# Nanobody substitutions against a bacterial nucleotidyltransferase domain

The target is a bacterial nucleotidyltransferase domain-containing protein.

Target sequence: MIDKKDILKIKEQIASQFPAQKIILFGSQATGKADNRSDVDLLVISPIKGKRRNLMVEMNRALDSLNYAFDIVILTLEEFEVDRVIPGTIARYASQEGRVIYECP

Starting nanobody, numbered sequentially along the chain: QVQLVESGGGLVQAGGSLRLSCAASGFTFSNYVMAWFRRAPGKEREFVAAIYRHGGFTYYADSVKGRFTISRDHAKNTVSLQMNSLRPEDTAVYYCAADGGMARNLAEEEEYSYWGQGTRVTVSA

Here is the predicted structure of the unmutated complex.
């Protein structure tokens, strides 16, 4: 289970370096089924300039100081709002089972 | 040169179990979403299960939820599908699929760039 201190560090690293609008923790860390070796699944709502995969790599690099494997999914706000009502999407799963750890005011 | 090779198919009695395996090569395995799809005789290919890049999130079709378990082994570059409580309607060719991009809808086969040749599973009554 990722602790509160590491969650705060995720927020800091992402919000300070990227125009993130929202971050949702989902998967086993959000449902409480995580152990010490579990990956950390993050849905980051952010404008995307250029290639989505490059942004994912950059965000992963920003979190290198934490000792977790991060699985980062990036959606624009528009994509998130469209997807969150469609079965089988990451946005819907994260909306229903995830925990919002950051939201831009 | 991405390659996905499925194995572990065969004939099994209803109520039995099988474990499918998919060996992946030609890409950085930990960067890919992996999935299983299946095609039953006379039907279109349908989604079975998916697992995220580092294994933290899994998603299952309703018809297999609670009976099938997808997992991945980063040391062996394999994804597996443990199939329990098998039924005759699970009879199909099972395909391994992979995508290195952003699979927004895990159940959509169009989201996956790479496909294996398939392994046949037959569940007899």
């Amino acid at each position: 289970m990722i602790d509160k201190k590491d969650i705060l560090k995720i927020k800091e690293q992402i919000a300070s370096q990227f125009p993130a609008q929202k971050i949702i923790l989902f998967g086993s860390q959000a449902t409480g089924k995580a152990d010490n070796r579990s990956d950390v699944d993050l849905l980051v709502i952010s404008p995307i300039k250029g290639k989505r995969r490059n942004l994912m790599v950059e965000m992963n690099r920003a979190l290198d100081s934490l000792n977790y494997a991060f699985d980062i999914v990036i959606l624009t706000l528009e994509e998130f709002e469209v997807d969150r009502v469609i079965p089988g999407t990451i946005a819907r799963y994260a909306s229903q089972e995830g925990r919002v750890i950051y939201e831009c005011p | 040169q991405v390659q996905l090779v499925e194995s572990g198919g065969g004939l099994v009695q209803a109520g039995g179990s099988l474990r499918l395996s998919c060996a992946a090569s030609g890409f950085t395995f930990s960067n890919y979403v992996m999935a299983w799809f299946r095609r039953a005789p006379g039907k279109e290919r349908e989604f079975v299960a998916a697992i995220y890049r580092h294994g933290g999130f899994t998603y299952y079709a309703d018809s297999v939820k609670g009976r099938f378990t997808i997992s991945r082994d980063h040391a062996k570059n394999t994804v597996s599908l443990q199939m329990n409580s098998l039924r005759p309607e699970d009879t199909a060719v099972y395909y391994c699929a992979a995508d290195g991009g952003m699979a927004r809808n895990l159940a959509e086969e169009e989201e996956y760039s790479y496909w294996g040749q398939g392994t046949r599973v037959t569940v007899s009554a």

All structures and effects here come from comparing computed predictions, not from measurements.

## The CDR2 and CDR3 loops

Q: The first mutant combines G55Y, at a CDR2 glycine with no steady target contact, and N105F, at a CDR3 asparagine resting on target T89. Is predicted binding lower or higher?

A: Lower. The mutant has no reliable placement on the target. Either new ring might be hard to accommodate, but their effects cannot be separated. The starting nanobody remains the template, the best design so far and the basis for the next mutant.

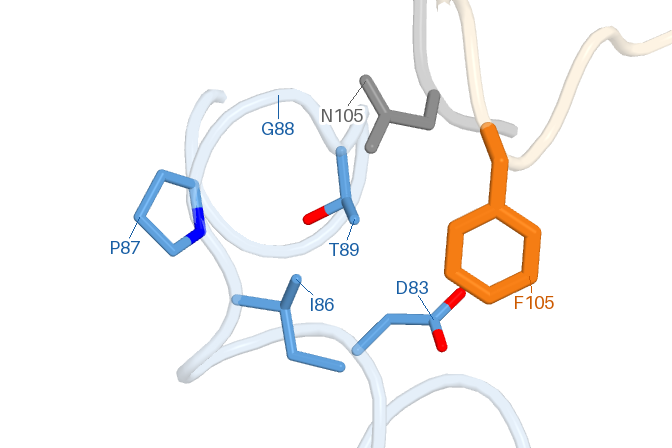
N105F near target G88 and T89, with the old side chain in gray, the new one in orange and target residues in blue. Throughout, dashed lines are the polar contacts of just the one model drawn; some don't hold up in repeat predictions, and the text doesn't count them.

Q: Binder G56 has no steady partner, while M102 lies against target R52, V73 and I74. Do G56E and M102Q improve the modelled fit?

A: Yes, predicted binding improves, and both substitutions enter the template. E56 now meets target S28, and Q102 keeps the contact with target R52. A polar amide may suit that arginine's surroundings better than methionine does, though this pair alone cannot assign the credit.

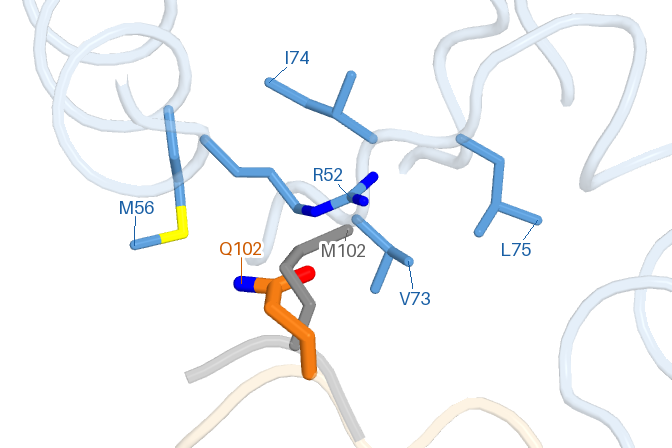
M102Q beside target R52, V73 and I74.

Q: Binder F57 sits on target I90 and Y93. Binder L106 also touches I90, and its backbone hydrogen-bonds to that of target G88. Would ordering F57Y with L106I be expected to give me a better binder?

A: No, a worse one is predicted. Y57 keeps target Y93 and I106 keeps the backbone bond, but neither holds on to target I90. Losing that hydrophobic cover probably outweighs the new contacts from binder Q102 to the target's I72 backbone and from N105 to target G88.

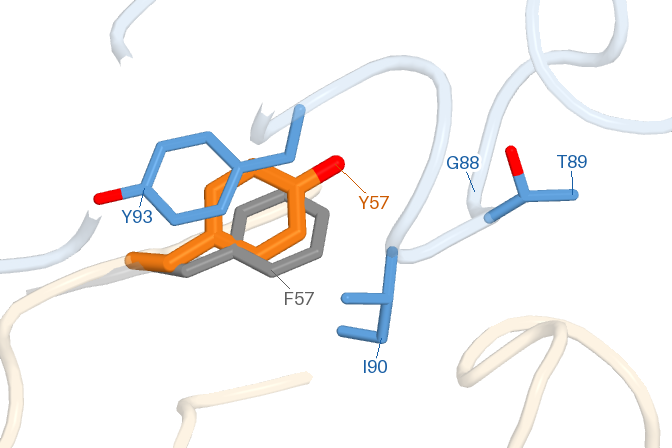
F57Y beside target I90 and Y93.

Q: Binder A103, in CDR3, only grazes target I90. Would A103I count as affinity-maturing in the model?

A: Yes, it matures predicted affinity, and I103 joins the template. The isoleucine still only grazes I90, so the contacts do not explain the gain. One possibility is that its branched side chain restricts the loop's shape helpfully.

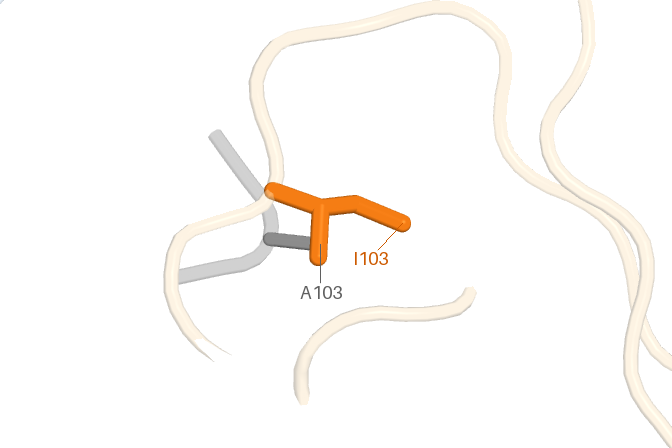
A103I, with no target residue close enough to be drawn.

## CDR2 near target S28 and Y93

Q: In the current template, E56 lightly brushes target S28 and Y93. Does the reversion E56G show enhanced predicted affinity?

A: No, it is comparable, and the template keeps E56. The glycine makes only faint contact with target G27 and S28. Since the glutamate seems dispensable here, M102Q is the likelier source of the earlier paired gain.

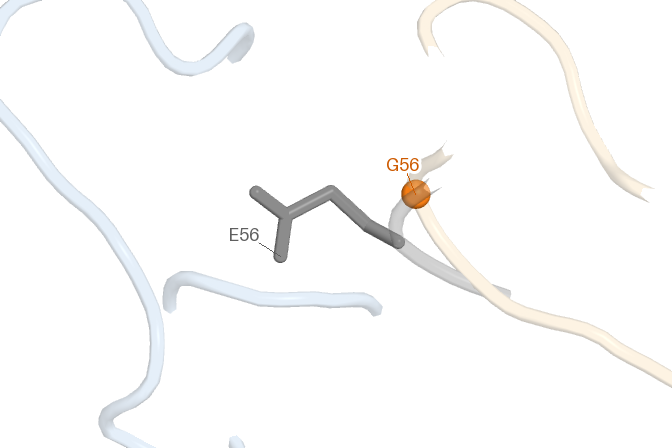
E56G, with the old binder laid onto the new pose and no target residue near enough to draw.

Q: F57S removes the binder ring that covers target I90 and Y93. Does it strengthen or weaken the modelled complex?

A: It weakens it greatly, and the predicted pose shifts. S57 hydrogen-bonds to target D41, and the backbones of binder H54 and G55 bond to target D39. Meanwhile, binder Y52 loses its hydrogen bond to target D71, and Y59 leaves target P87 and G88. New polar contacts apparently cannot replace a ring seated on a hydrophobic patch.

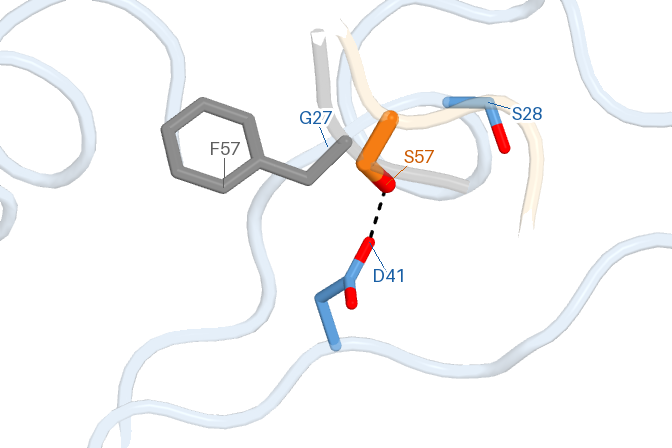
F57S near target G27, S28 and D41, with the old binder laid onto the new pose.

## Around the target's D71 to L75 strand

Q: Binder Q102 now rests on target V73. Binder R104 lies along target L75 and E79, forms salt bridges with E79 and D83, and bonds backbone to backbone with I90. Is predicted binding lower or higher after Q102Y plus R104Y?

A: Much lower. No dependable pose emerges, so there are no new contacts to read. Removing the charge while pushing two bulky rings toward the same strand is a plausible cause.

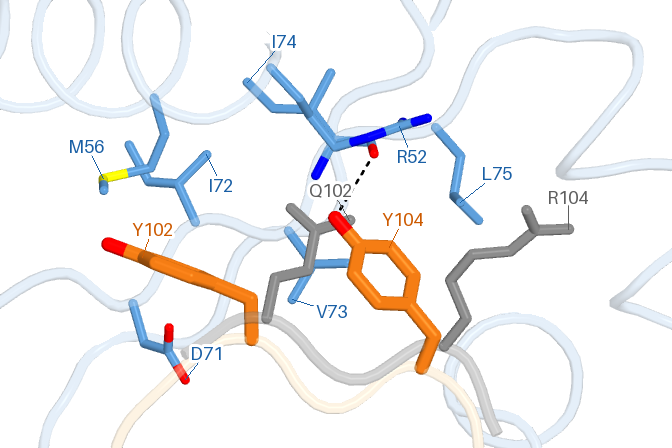
Q102Y and R104Y near target R52 and the strand from D71 to L75.

Q: H54N changes a CDR2 histidine leaning on target D39, and R104T replaces the arginine paired with target E79 and D83. Do they improve modelled complementarity?

A: No, predicted binding worsens. N54 scarcely reaches target D39. T104 retains target L75 and the backbone bond to I90, but it is short and neutral, and the salt bridges disappear. Either loss could contribute.

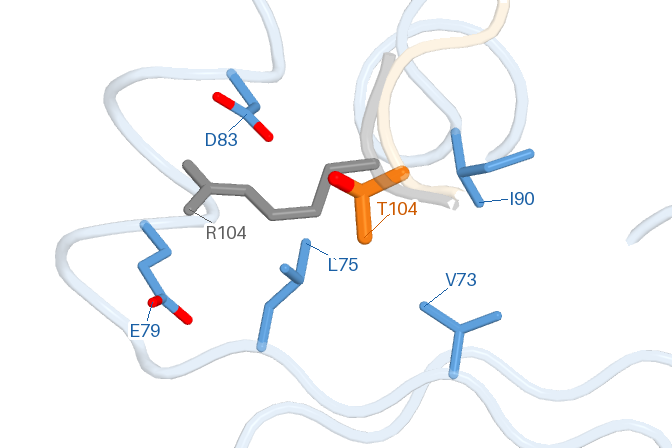
R104T beside target L75, E79, D83 and I90.

Q: Binder Y52 hydrogen-bonds to target D71 and touches I90, while binder Y59 lies over target P87 and G88. Should I expect a better binder from ordering Y52I with Y59W?

A: No, the prediction is a far worse one. I52 only skims target D41, D71 and I90, and W59 keeps target G88 but trades P87 for Y93. Binder E56 gains contacts with target S28, S38 and D39, without rescuing the mutant. Isoleucine may underfill the tyrosine's site, although the larger ring at 59 could also be responsible.

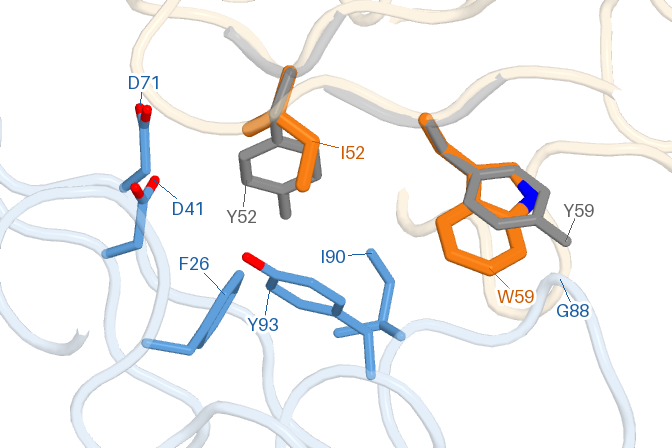
Y52I and Y59W near target D71, G88, I90 and Y93, with the old binder laid onto the new pose.

Q: R104Y now comes alone, replacing the binder's partner for target E79 and D83. Would the model consider it affinity-maturing?

A: No, it erodes predicted affinity. Y104 lies against target V73 and L75 and keeps the backbone bond, but the salt bridges go, as does binder Y52's bond to target D71. Aromatic packing seems a poor exchange for charge pairing. The drop is smaller than with Q102Y included, suggesting that tyrosine at 102 adds harm in that pair.

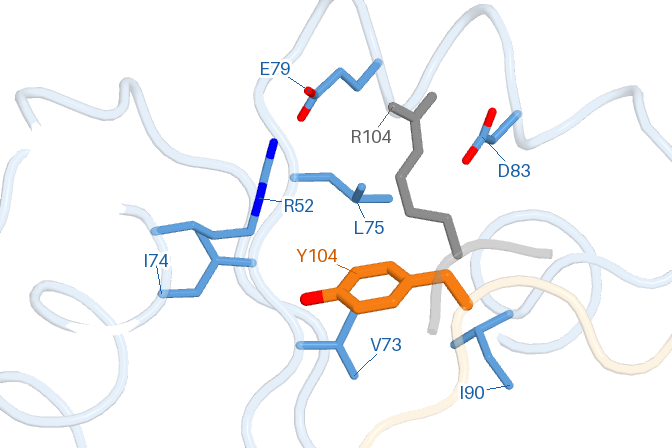
R104Y among target V73, L75, E79 and D83.

## CDR3 between target G88 and R52

Q: Binder L106 touches target I90 and shares a backbone hydrogen bond with target G88. Does L106R show enhanced predicted affinity over the template?

A: No, it is sharply diminished. Yet R106 keeps those contacts, and both it and binder Y59 gain a hydrogen bond to the target's G88 backbone. Among other rearrangements, binder Y52 loses target I90 and Y59 loses target P87. The contacts do not readily explain so large a drop, but stripping water from a charge beside hydrophobic I90 may be costly.

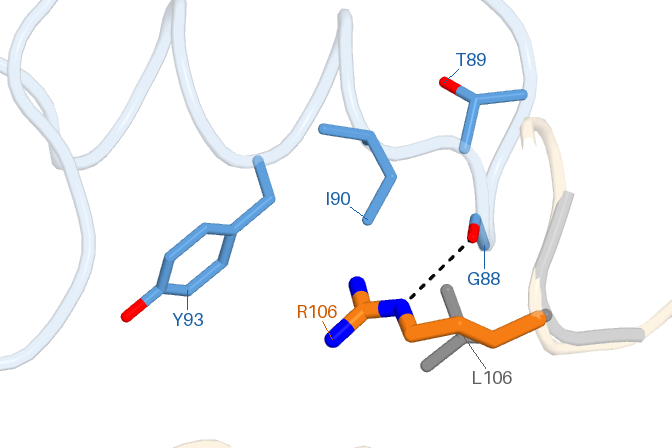
L106R beside target G88, T89, I90 and Y93.

Q: Q102N shortens the binder side chain on target V73, and E108A removes a CDR3 charge with no steady target partner. Do they strengthen or weaken the predicted complex?

A: They do neither, so the template stands. N102 touches target R52 and V73 and hydrogen-bonds to the I74 backbone, while A108 still has no regular partner. Binder Y52 loses its bond to target D71, so gains and losses may cancel.

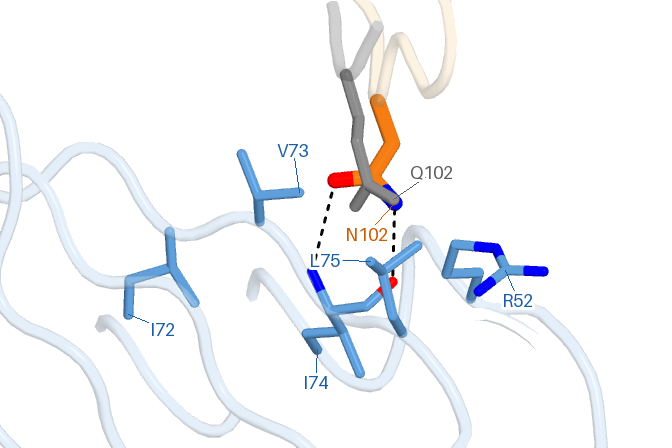
Q102N beside target R52, V73 and I74.

Q: Q102A trims that same neighbor of target V73 to a methyl group. Is computed binding lower or higher?

A: Neither; it is essentially the same, and Q102 stays. A102 still reaches target V73. Elsewhere, binder Y52 switches its hydrogen bond from target D71 to D41, binder N31 replaces H54 against target D39, and L106 slips off target I90. The amide at 102 looks optional, so any benefit of M102Q may owe more to removing methionine.

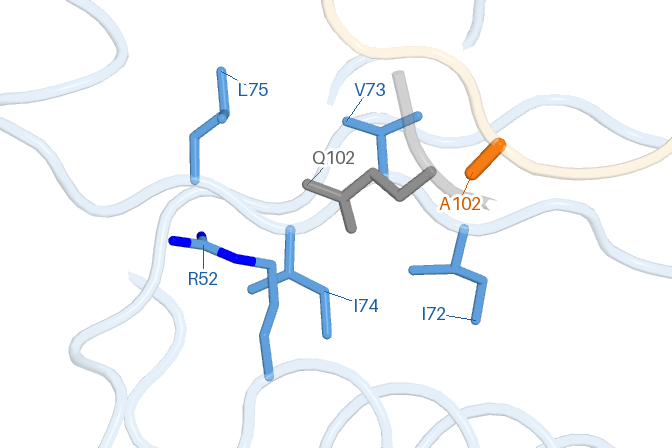
Q102A beside target R52 and the strand from I72 to L75.

Q: R104K keeps a positive charge at the binder position that bridges to target E79 and D83. Does it improve complementarity in the model?

A: No, predicted binding worsens greatly. K104 retains target L75 and the backbone bond to I90, but forms no salt bridge and ends up near positively charged target R52. Binder L106 also loses target I90. Lysine lacks arginine's reach and broad, forked head, and repulsion from R52 may explain why it fares worse than neutral tyrosine.

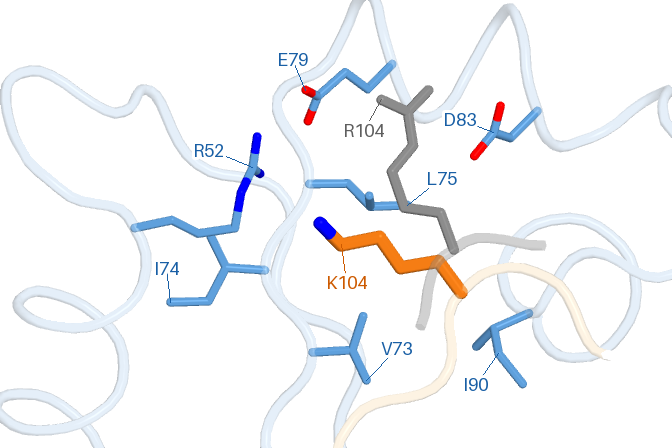
R104K among target R52, L75, E79 and D83.

## Both binder loops around target I90

Q: Binder Y52 bonds to target D71, binder L106 bonds to the target's G88 backbone, and both rest on target I90. Would ordering Y52N with L106Q be expected to give me a better binder?

A: No, a much worse one is predicted, with no trustworthy arrangement of the complex. Both substitutions put polar amides where largely nonpolar side chains cover I90, which probably undermines that patch.

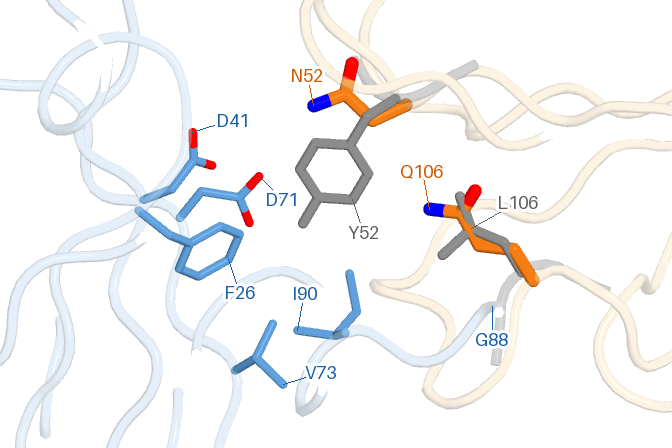
Y52N and L106Q near target F26, D71, G88 and I90.

Q: Binder N105 leans on target T89. Would N105S be an affinity-maturing change in the prediction?

A: No, computed affinity stays flat, and the template keeps N105. The serine only brushes target G88 and T89, which suggests that the asparagine's closer contact contributes little.

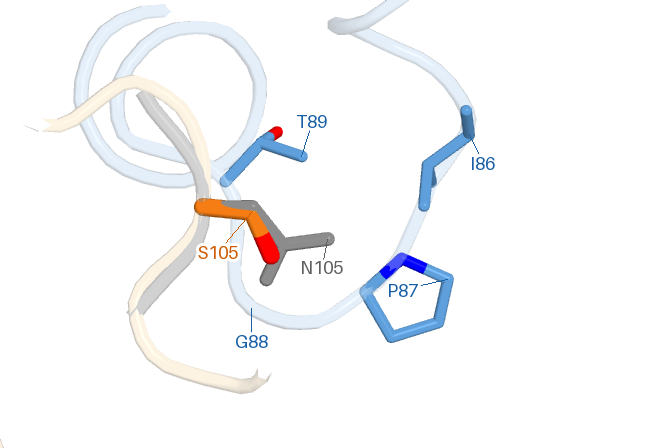
N105S beside the target loop from I86 to T89.

Q: Y52N alone removes the binder ring that touches target I90 and the hydroxyl group near target D71. Is predicted affinity enhanced over the template?

A: No, it is diminished. N52 hydrogen-bonds to target D41 but gives up D71 and I90, and added contacts from binder E56 to target S38 and from Y59 and N105 to target G88 do not compensate. The ring's packing is probably what is missed. The steeper fall with L106Q included suggests that the leucine matters too.

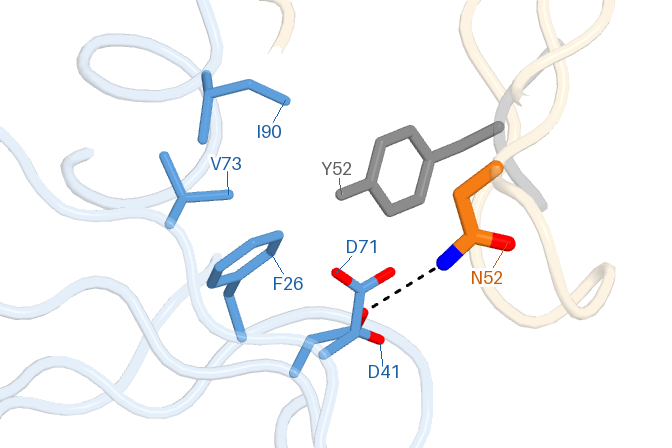
Y52N among target F26, D41, D71 and I90.

Q: Y52W replaces the same tyrosine next to target D71 and I90, and D99A changes a CDR3 aspartate with no steady target contact. Do they strengthen or weaken the modelled complex?

A: They strengthen it in the prediction, and both enter the template. W52 spreads across target F26, V73 and I90 and hydrogen-bonds to D41, while binder Q102 regains target R52. Tryptophan's broad face and ring NH seem well suited to a hydrophobic patch with an acidic edge. D99A is never tried separately, however, and may contribute.

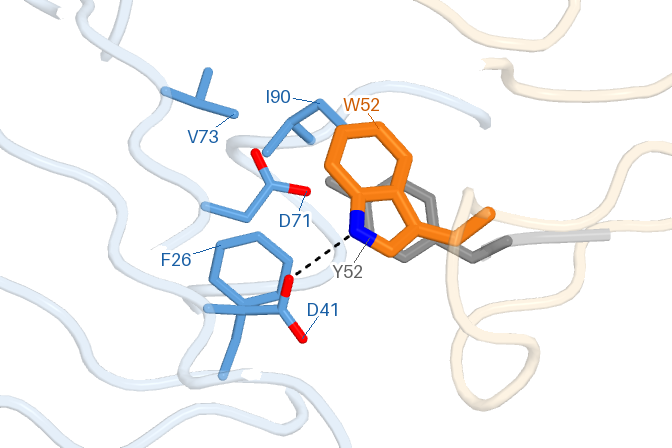
Y52W among target F26, D41, V73 and I90.

Q: Binder R104 holds target L75, E79 and D83 through its side chain and target I90 through its backbone. Is predicted binding lower or higher after R104P?

A: Far lower, and the mutant finds no convincing pose. Proline cannot form salt bridges, lacks a backbone NH and constrains the loop. It may therefore also disrupt the backbone bond that threonine, tyrosine and lysine all preserve.

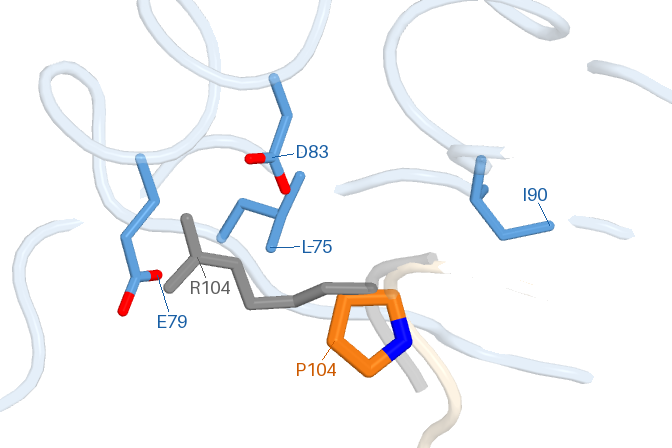
R104P near target L75, E79, D83 and I90.

## The whole interface

The best design overall carries Y52W, G56E, D99A, M102Q and A103I. It ranks far above the start in predicted binding, and its interface is modelled with confidence.

Final sequence: QVQLVESGGGLVQAGGSLRLSCAASGFTFSNYVMAWFRRAPGKEREFVAAIWRHGEFTYYADSVKGRFTISRDHAKNTVSLQMNSLRPEDTAVYYCAAAGGQIRNLAEEEEYSYWGQGTRVTVSA

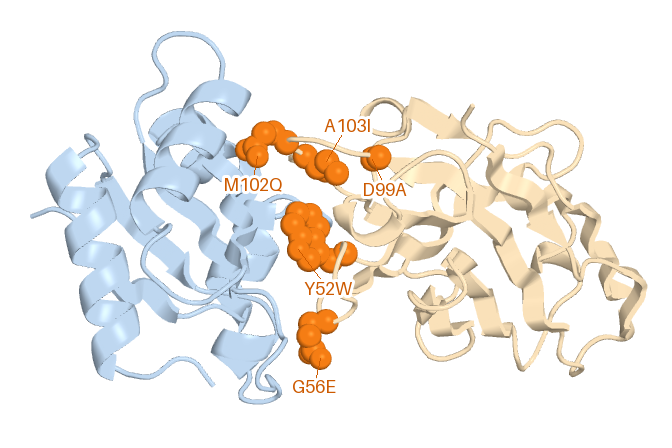
The final complex, with the target in pale blue, the binder in pale orange and side chains that differ from the start as orange spheres.

The predictions favor a binder that surrounds target I90 with hydrophobic side chains. That means a large aromatic at binder position 52 (tryptophan in the best design), phenylalanine at 57 and leucine at 106. They also favor arginine at 104, the only residue tried there that pairs with target E79 and D83. Backbone hydrogen bonds from binder 104 and 106 tie CDR3 to target I90 and G88.

Around this core, binder R53 forms a salt bridge with target D71, H54 hydrogen-bonds to target D39 and D41, and Y59 covers target P87 and G88, though no mutant isolates their contributions. Isoleucine is preferred to alanine at binder 103. Positions 56, 102 and 105 are more forgiving, and each accepts a smaller side chain.

The predictions disfavor small polar residues at binder 52 or 57, arginine or glutamine at 106, and every replacement tried for R104, even lysine. Bulky rings at 55, 102 and 105 also look risky, on the evidence of paired substitutions. Above all, they favor keeping the hydrophobic cover and the arginine's salt bridges over trading either for extra hydrogen bonds.